# Designing a minibinder against an Activator of Hsp90 ATPase homologue

The target is the Activator of Hsp90 ATPase homologue 1/2-like C-terminal domain-containing protein from Actinomycetes.

Target sequence: MHALSVERTIDAAPEAVFDAFIALYDSDRPDWVVDSSLDLRVGGRWSVAFQVPDGPAFREERTITALDRPHLLEYAVTAVYGGVPTFDTTVQVTIDGGRVRLAQQGFPAPETRDVFAGAWPDVLAELDRRVSGRPS

Starting minibinder: DAKKRLKKLIKESRKALKRMKKKGNMSPDDLNILYMILFLLLVGLQNFEDSDDDDDDDDDVVEEAEDLIDEFEDFIERFKN

A model of the two together, with the target as the first chain:
Amino acid sequence: MHALSVERTIDAAPEAVFDAFIALYDSDRPDWVVDSSLDLRVGGRWSVAFQVPDGPAFREERTITALDRPHLLEYAVTAVYGGVPTFDTTVQVTIDGGRVRLAQQGFPAPETRDVFAGAWPDVLAELDRRVSGRPS
Amino acid sequence: DAKKRLKKLIKESRKALKRMKKKGNMSPDDLNILYMILFLLLVGLQNFEDSDDDDDDDDDVVEEAEDLIDEFEDFIERFKN
């Protein structure tokens, strides 16, 4: 199994960063996130639907496994495509002293891990733009 | 064979995305769309590797992957000028 870790220093209140991460996929989501159902508690489910424009869609079925706002969000996640579960990973977001770290493990192949490792820094940069107002 | 061709096309698409990202002319939304397409291509490849070579559904998997690659390339072309 393969893992990734990315981090970014974000000069903003940890609560704002934590809430922005949730909002990115829920209350203030971009057009390519077409549905979200969130029960924000340990053991709660977080189902998120993603749409490729003029293309297919898929879902992430998440289970929150640890929650200590604003410092920790951990969830297990399975991507579901065409109604078929693909593989399971676990995501941990930690916020400590302005440092935002995201780790994810359980990838079945290094190529899949590498796609996510390329994408997550852009997500962290978007969080930074949302909460700090500084260009990345 | 089809598996090797698909792996090569996915690798080339990842490299193209990395180059386009360095140009800096793509929005965060555009980048996320491309990452989603790459993710789905890799899901398709995993399904392909999990089936036997005599699986009758191989043509459907290849066709879906080709459609995704075409969409990926069309999307990137919008930013090459």

All structures and binding effects here are computed, not measured.

## Trial 1

What happens with threonine in place of the binder's Leu42, in helix 2, and glutamate in place of Leu68, in helix 3?

The pair scores below the starting design, which remains the template for further changes. Thr42 hydrogen-bonds to the target's Thr112 but loses leucine's contact with Val115. Glu68 leaves the target's Pro56 and bonds to Tyr81, which the binder's Glu64 releases. The new polar contacts may not repay the lost hydrophobic packing.

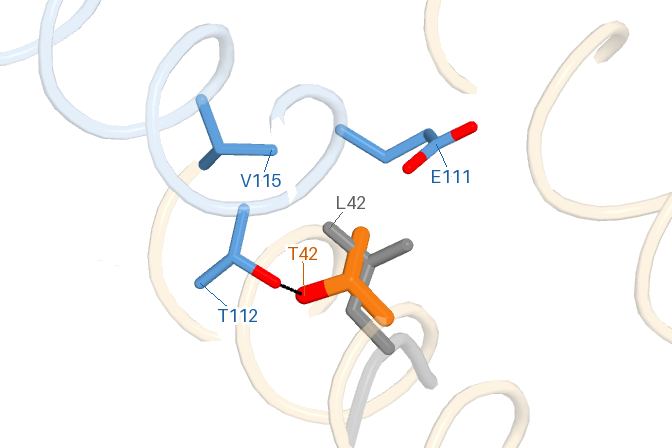
Threonine (orange) in place of Leu42 (gray), with the target's Glu111, Thr112 and Val115 (blue). In every panel, a dashed line is a polar contact in that particular model; some don't hold up in repeat predictions, and the text doesn't count them.

## Trial 2

How does lysine in place of Arg14, in the binder's helix 1, compare?

It underperforms in silico. Arginine forms a salt bridge with the target's Asp114, whereas lysine only grazes Glu111. The charge is the same, so arginine's reach and broad guanidinium group probably matter.

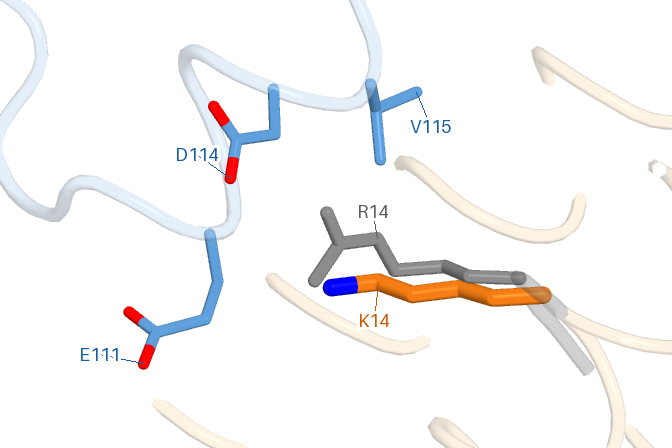
Lysine in place of Arg14, with the target's Glu111, Asp114 and Val115.

## Trial 3

What does methionine in place of Asp29, in the binder's helix 2, do?

It is expected to reduce affinity. Methionine gives up aspartate's hydrogen bond to the target's Trp32 and spreads across Leu24, Tyr25, Pro30, Trp32, Val123 and Glu126. Elsewhere, the binder's Arg14 loses its salt bridge and Phe39 leaves the target's Ala79, so the local gain may disturb the wider fit.

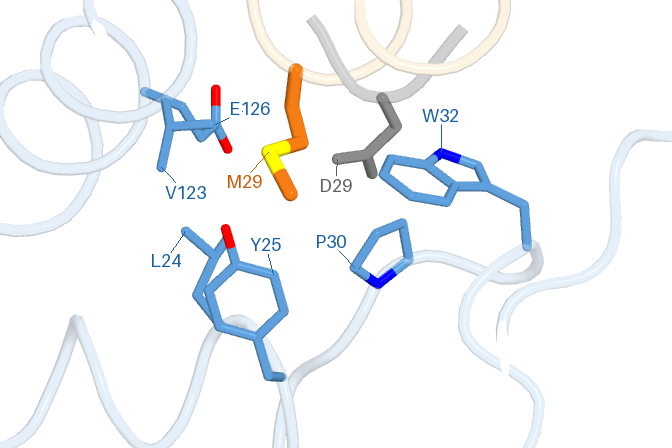
Methionine in place of Asp29, with the old binder laid onto the new pose, near the target's Pro30, Trp32 and Val123.

## Trial 4

What follows from glutamine in place of the binder's Glu12, tryptophan in place of Leu40 and alanine in place of Val43?

Together they outperform the template in silico and are carried forward. The pose shifts, and helix 1 gives up its salt bridges to the target's Asp114 and Asp122. Position 12, previously without a steady partner, now lies against the target's Gly55 and Pro56 and hydrogen-bonds to Tyr81.

In helix 2, Leu40 touched the target's Pro56, Phe58 and Tyr81, while Trp40 covers Phe58, Ala79, Val80, Tyr81 and Thr86. Position 43 moves from the target's Tyr81 and Thr86 to Phe87. The small alanine may make room for the large indole ring, but no single change can take the credit.

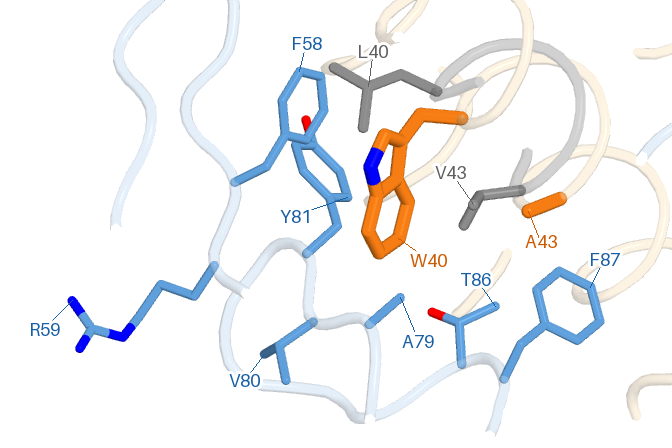
Tryptophan in place of Leu40 and alanine in place of Val43, with the target's Phe58, Tyr81, Thr86 and Phe87.

## Trial 5

How does the binder fare with tyrosine in place of Lys8, in helix 1?

It scores far below the new template. Both side chains only brush the target's Tyr81, but the binder's Leu9 and Gln12 lose their hydrogen bonds to that residue, and Lys15 leaves the target's Asp54. The bulky ring may unsettle helix 1.

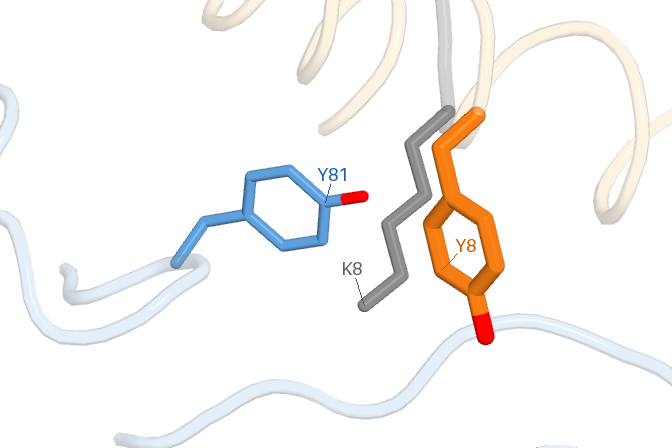
Tyrosine in place of Lys8, with the target's Tyr81.

## Trial 6

What about isoleucine in place of Arg19, also in the binder's helix 1?

This change is expected to reduce affinity sharply. Arginine rests against the target's Pro53 and Asp54 and forms a salt bridge with the latter. Isoleucine still touches Asp54, but it is short and uncharged, so the lost charge pair is the likely cause.

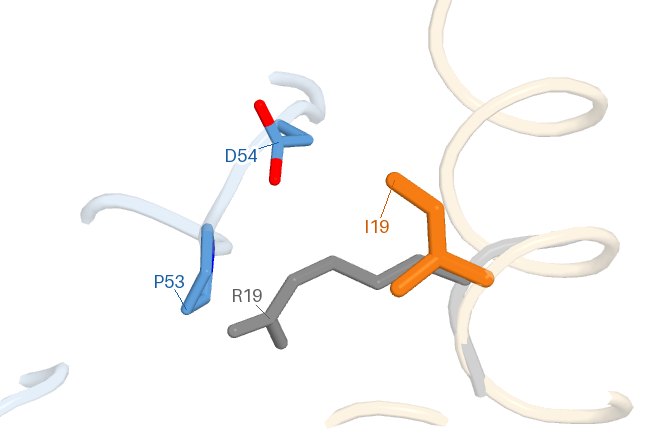
Isoleucine in place of Arg19, with the target's Pro53 and Asp54.

## Trial 7

In the binder's helix 2, what comes of methionine in place of Asn32, valine in place of Ile33 and tryptophan in place of Phe39?

The variant underperforms badly in silico, and its position on the target cannot be reliably predicted. In the template, Asn32 makes only glancing contacts, Ile33 meets the target's Trp32 and Val52, and Phe39 nestles among Phe87, Thr112 and Phe116. Tryptophan may overfill that pocket, though the other changes could contribute.

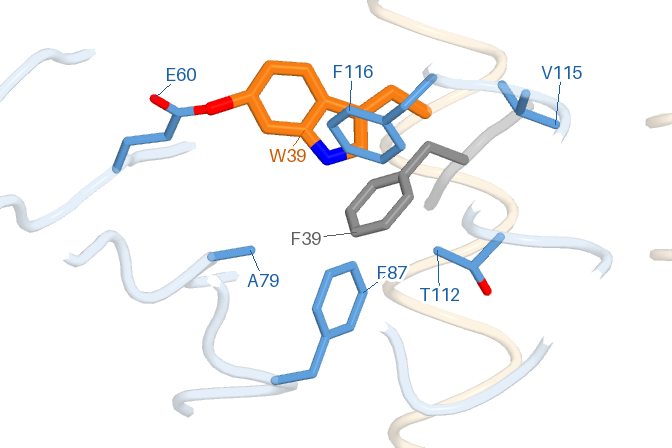
Tryptophan in place of Phe39, with the target's Phe87, Thr112 and Phe116.

## Trial 8

What is the effect of leucine in place of Met36, in the binder's helix 2?

Leucine scores below the template. Methionine reaches the target's Trp32, Phe50 and Phe58, while leucine keeps only the two phenylalanines. A longer, unbranched side chain seems to fit this aromatic cluster better.

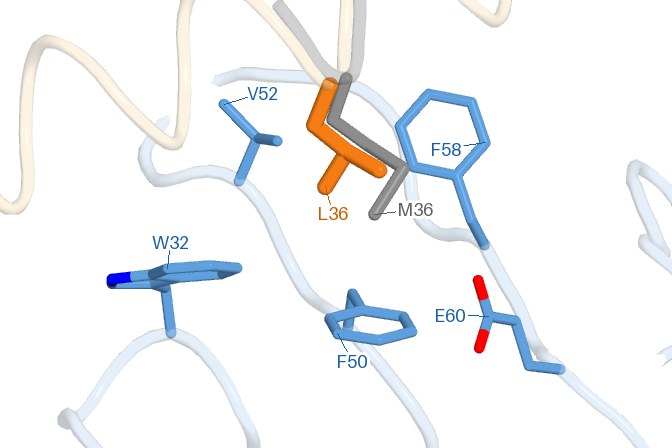
Leucine in place of Met36, with the target's Trp32, Phe50 and Phe58.

## Trial 9

How do histidine in place of the binder's Gln12 and threonine in place of Tyr35 affect the design?

The pair is expected to reduce affinity greatly, and no dependable binding arrangement emerges. In the template, Gln12 bonds to the target's Tyr81, while Tyr35, in helix 2, lies across Val115, Gly118 and Ala119 and bonds to the Gly118 backbone. Threonine is probably too small to cover that surface, but histidine may share the blame.

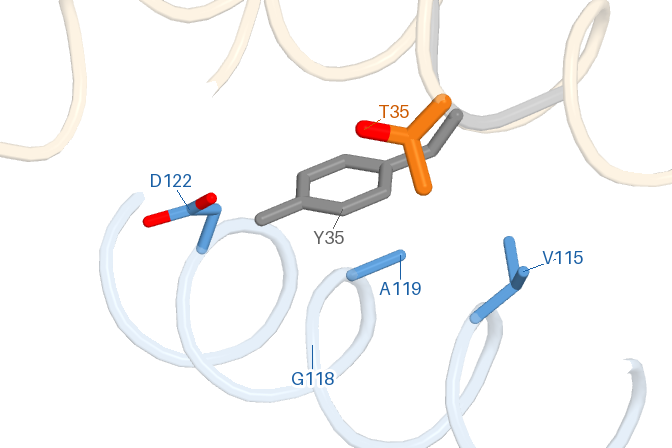
Threonine in place of Tyr35, laid onto the template's pose, with the target's Val115, Gly118 and Ala119.

## Trial 10

What results from glutamine in place of Ile33, in the binder's helix 2?

The change is expected to enhance affinity, and this design becomes the template. Both residues contact the target's Trp32 and Val52. The binder's Ile37 gains the target's Pro56, while Leu9 loses its bond to Tyr81 and Trp40 leaves Thr86. These exchanges do not clearly explain the gain, though glutamine generally suits a helix better than β-branched isoleucine.

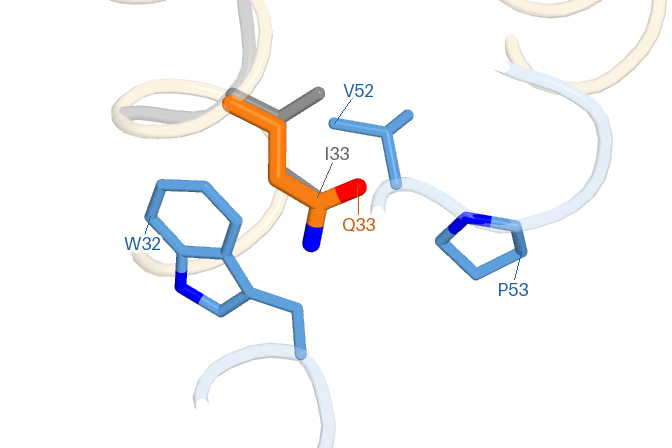
Glutamine in place of Ile33, with the target's Trp32, Val52 and Pro53.

## Trial 11

Where does valine in place of Ile37, in the binder's helix 2, leave the design?

It scores level with the template and is not kept. Valine, one carbon smaller, holds on to the target's Val52 and Pro56 but loses Phe58, a contact that seems dispensable from this position.

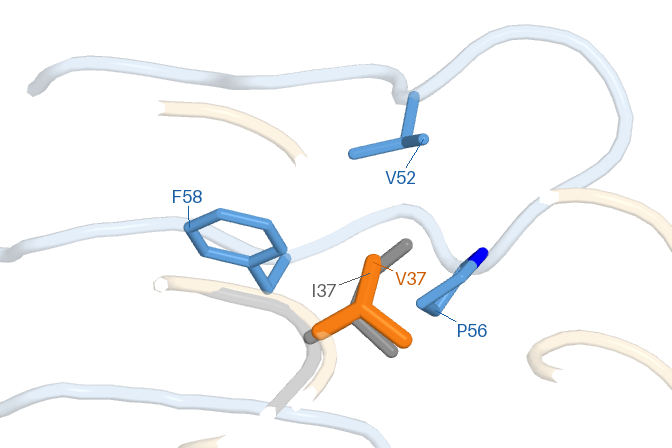
Valine in place of Ile37, with the target's Val52, Pro56 and Phe58.

## Trial 12

What happens with glutamine in place of both Lys8 and Asn32 of the binder?

This variant scores above the template and replaces it. Position 8 still only skims the target's Tyr81. Asn32 merely grazed the target, but the longer Gln32 hydrogen-bonds to the backbone of its Ala119. The binder's Leu9 and Trp40 also regain the contacts lost in trial 10. The extra reach plausibly helps, although neither change is tested alone.

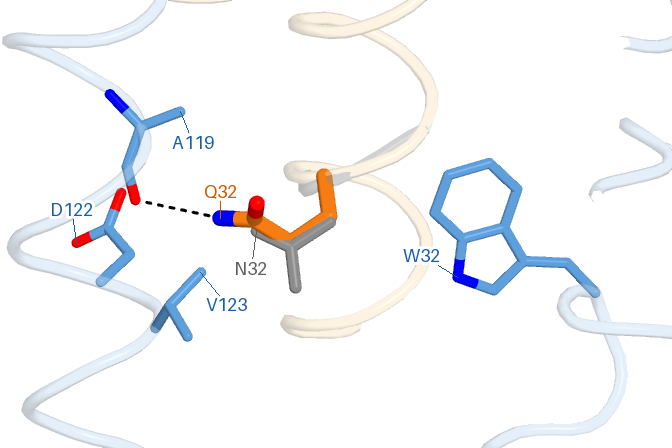
Glutamine in place of Asn32, with the target's Trp32, Ala119, Asp122 and Val123.

## Trial 13

How does lysine in place of Glu73, in the binder's helix 3, perform?

Predicted affinity is essentially unchanged, and the template stands. Neither residue has a lasting contact with the target, which probably explains why reversing the charge matters so little.

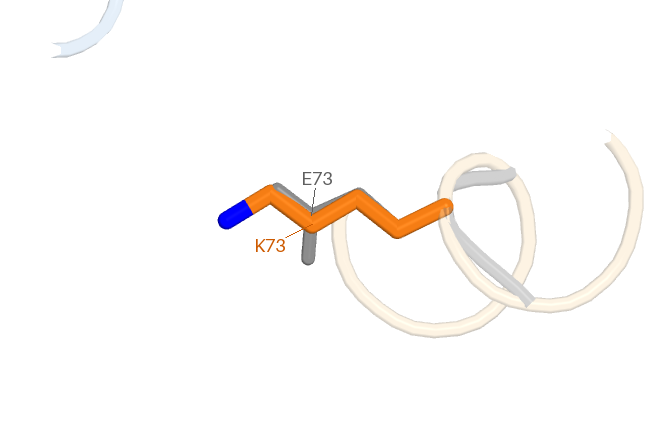
Lysine in place of Glu73, with no target residue close enough to be drawn.

## Trial 14

What does arginine in place of Leu42, in the binder's helix 2, do?

It matches the template in silico and is not adopted. Like leucine, arginine leans on the target's Glu111, and no salt bridge forms despite the opposite charges. Its aliphatic stem may simply stand in for leucine.

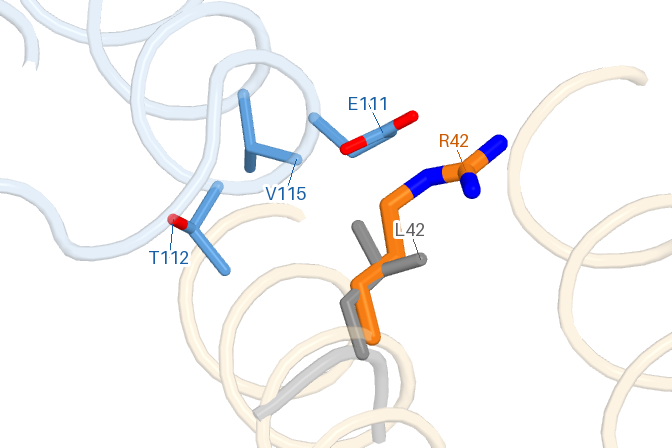
Arginine in place of Leu42, with the target's Glu111, Thr112 and Val115.

## Trial 15

What about phenylalanine in place of the binder's Tyr35?

The two score about equally, so tyrosine stays. Phenylalanine loses the hydrogen bond to the backbone of the target's Gly118 but still covers Val115, Gly118 and Ala119. The ring appears to matter more than the hydroxyl.

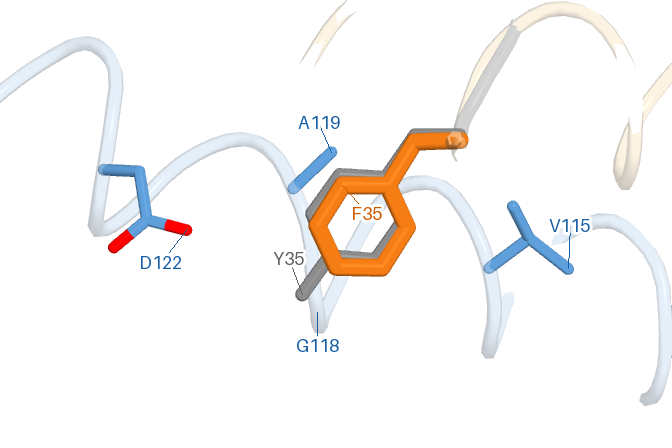
Phenylalanine in place of Tyr35, with the target's Val115, Gly118 and Ala119.

## Trial 16

How does the binder respond to isoleucine in place of Ala16, glutamate in place of Leu38 and phenylalanine in place of Leu42?

The combination underperforms in silico. In helix 1, Ile16 presses on the target's Val52 and Gly55, which alanine only grazed. In helix 2, Glu38 brings a charge against the target's hydrophobic Val115, and Phe42 now touches that valine as well as Glu111. The binder's Leu9 and Gln12 lose their bonds to the target's Tyr81. Crowding or the poorly matched charge could be responsible.

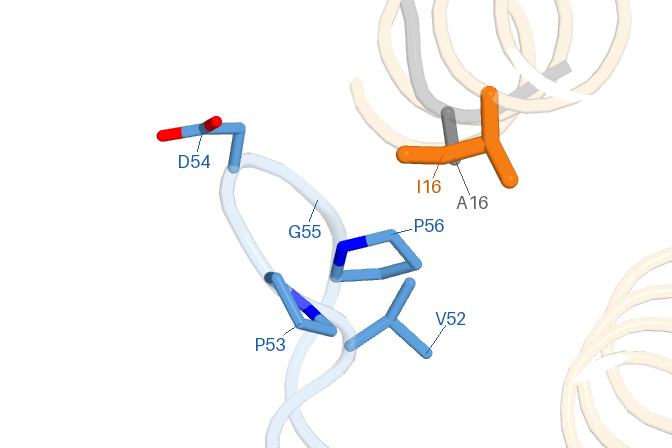
Isoleucine in place of Ala16, with the target's Val52, Gly55 and Pro56.

## Trial 17

What follows from valine in place of the binder's Arg5, isoleucine in place of Gln33 and arginine in place of Phe39?

The design scores far below the template. Val5 settles on the target's Tyr81, which arginine only brushed, and Ile33 undoes trial 10 while keeping the same partners. Arg39 forms a salt bridge with the target's Glu60 and still touches Phe116, but loses Phe87, Phe107 and Thr112. Putting a charge in this aromatic pocket is a likely cost, though it is not isolated.

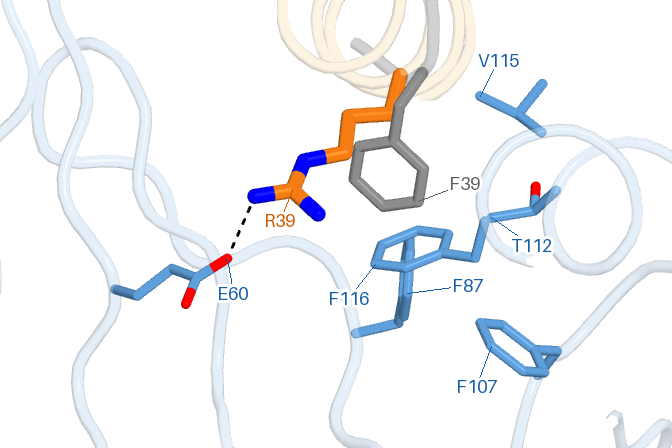
Arginine in place of Phe39, with the target's Glu60, Phe87, Phe107 and Phe116.

## Trial 18

How does arginine in place of Lys80, in the binder's helix 3, compare?

It performs on a par with the template in silico, and lysine is retained. Both form a salt bridge with the target's Asp122, so either positive side chain seems to serve.

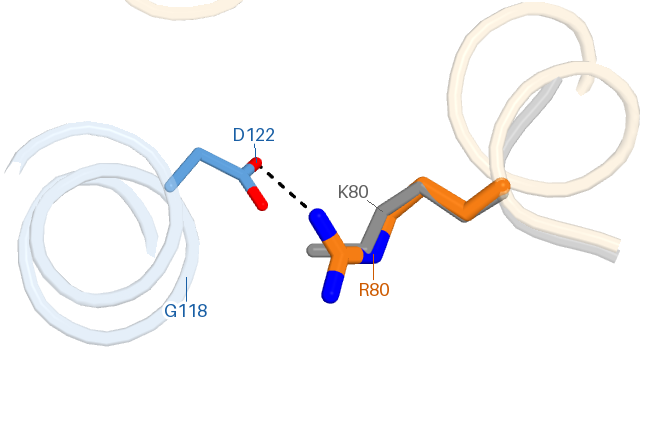
Arginine in place of Lys80, with the target's Gly118 and Asp122.

## Trial 19

What is the effect of glutamate in place of the binder's Gln8?

It is expected to leave affinity much the same, and glutamine stays. Both make only slight contact with the target's Tyr81. Taken with trial 5, this suggests that the position accepts flexible polar residues more readily than a bulky ring.

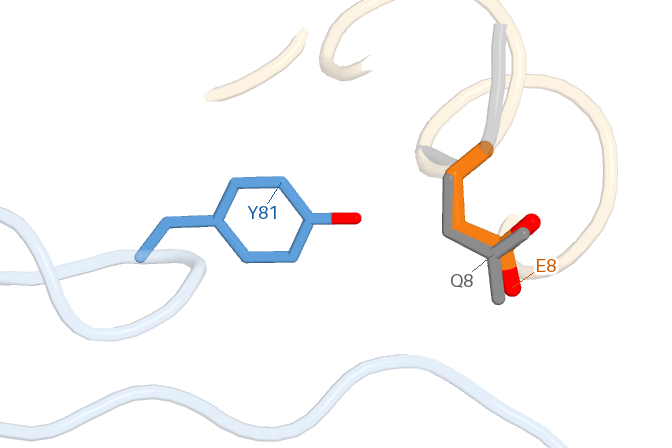
Glutamate in place of Gln8, with the target's Tyr81.

## The final design

The best design is the template from trial 12, which scores far above the start and has a confidently predicted interface. It carries the new Gln8, Gln12, Gln32, Gln33, Trp40 and Ala43.

Final sequence: DAKKRLKQLIKQSRKALKRMKKKGNMSPDDLQQLYMILFWLLAGLQNFEDSDDDDDDDDDVVEEAEDLIDEFEDFIERFKN

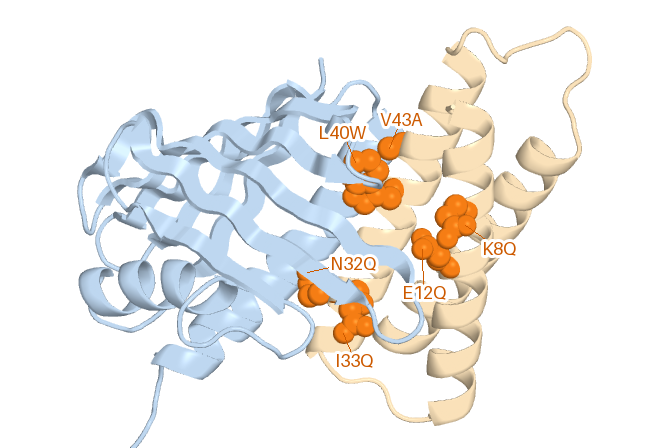
The final complex, with the target pale blue, the binder pale orange and the side chains that differ from the start as orange spheres.

## What this target wants

The predictions favor a largely hydrophobic face on the binder's helix 2. It has flexible Met36 against the target's Trp32, Phe50 and Phe58, Phe39 among Phe87, Phe107 and Phe116, and an aromatic ring at position 35 over Gly118 and Ala119. Large Trp40 beside small Ala43 covers the target's surface around Tyr81 and Phe87, although their benefit is seen only together with Gln12.

Around this core, the predictions favor long polar side chains. The binder's Arg19 pairs with the target's Asp54, Gln12 bonds to Tyr81, Gln32 reaches the Ala119 backbone, and lysine or arginine at position 80 meets Asp122. Glutamine is also preferred to isoleucine at binder position 33, while positions 37, 42 and 73 tolerate the single changes tried.

The predictions argue against tyrosine at binder position 8, isoleucine at 19 and leucine at 36. Tryptophan or arginine at 39 and threonine at 35 also look risky, though each appears only alongside other changes.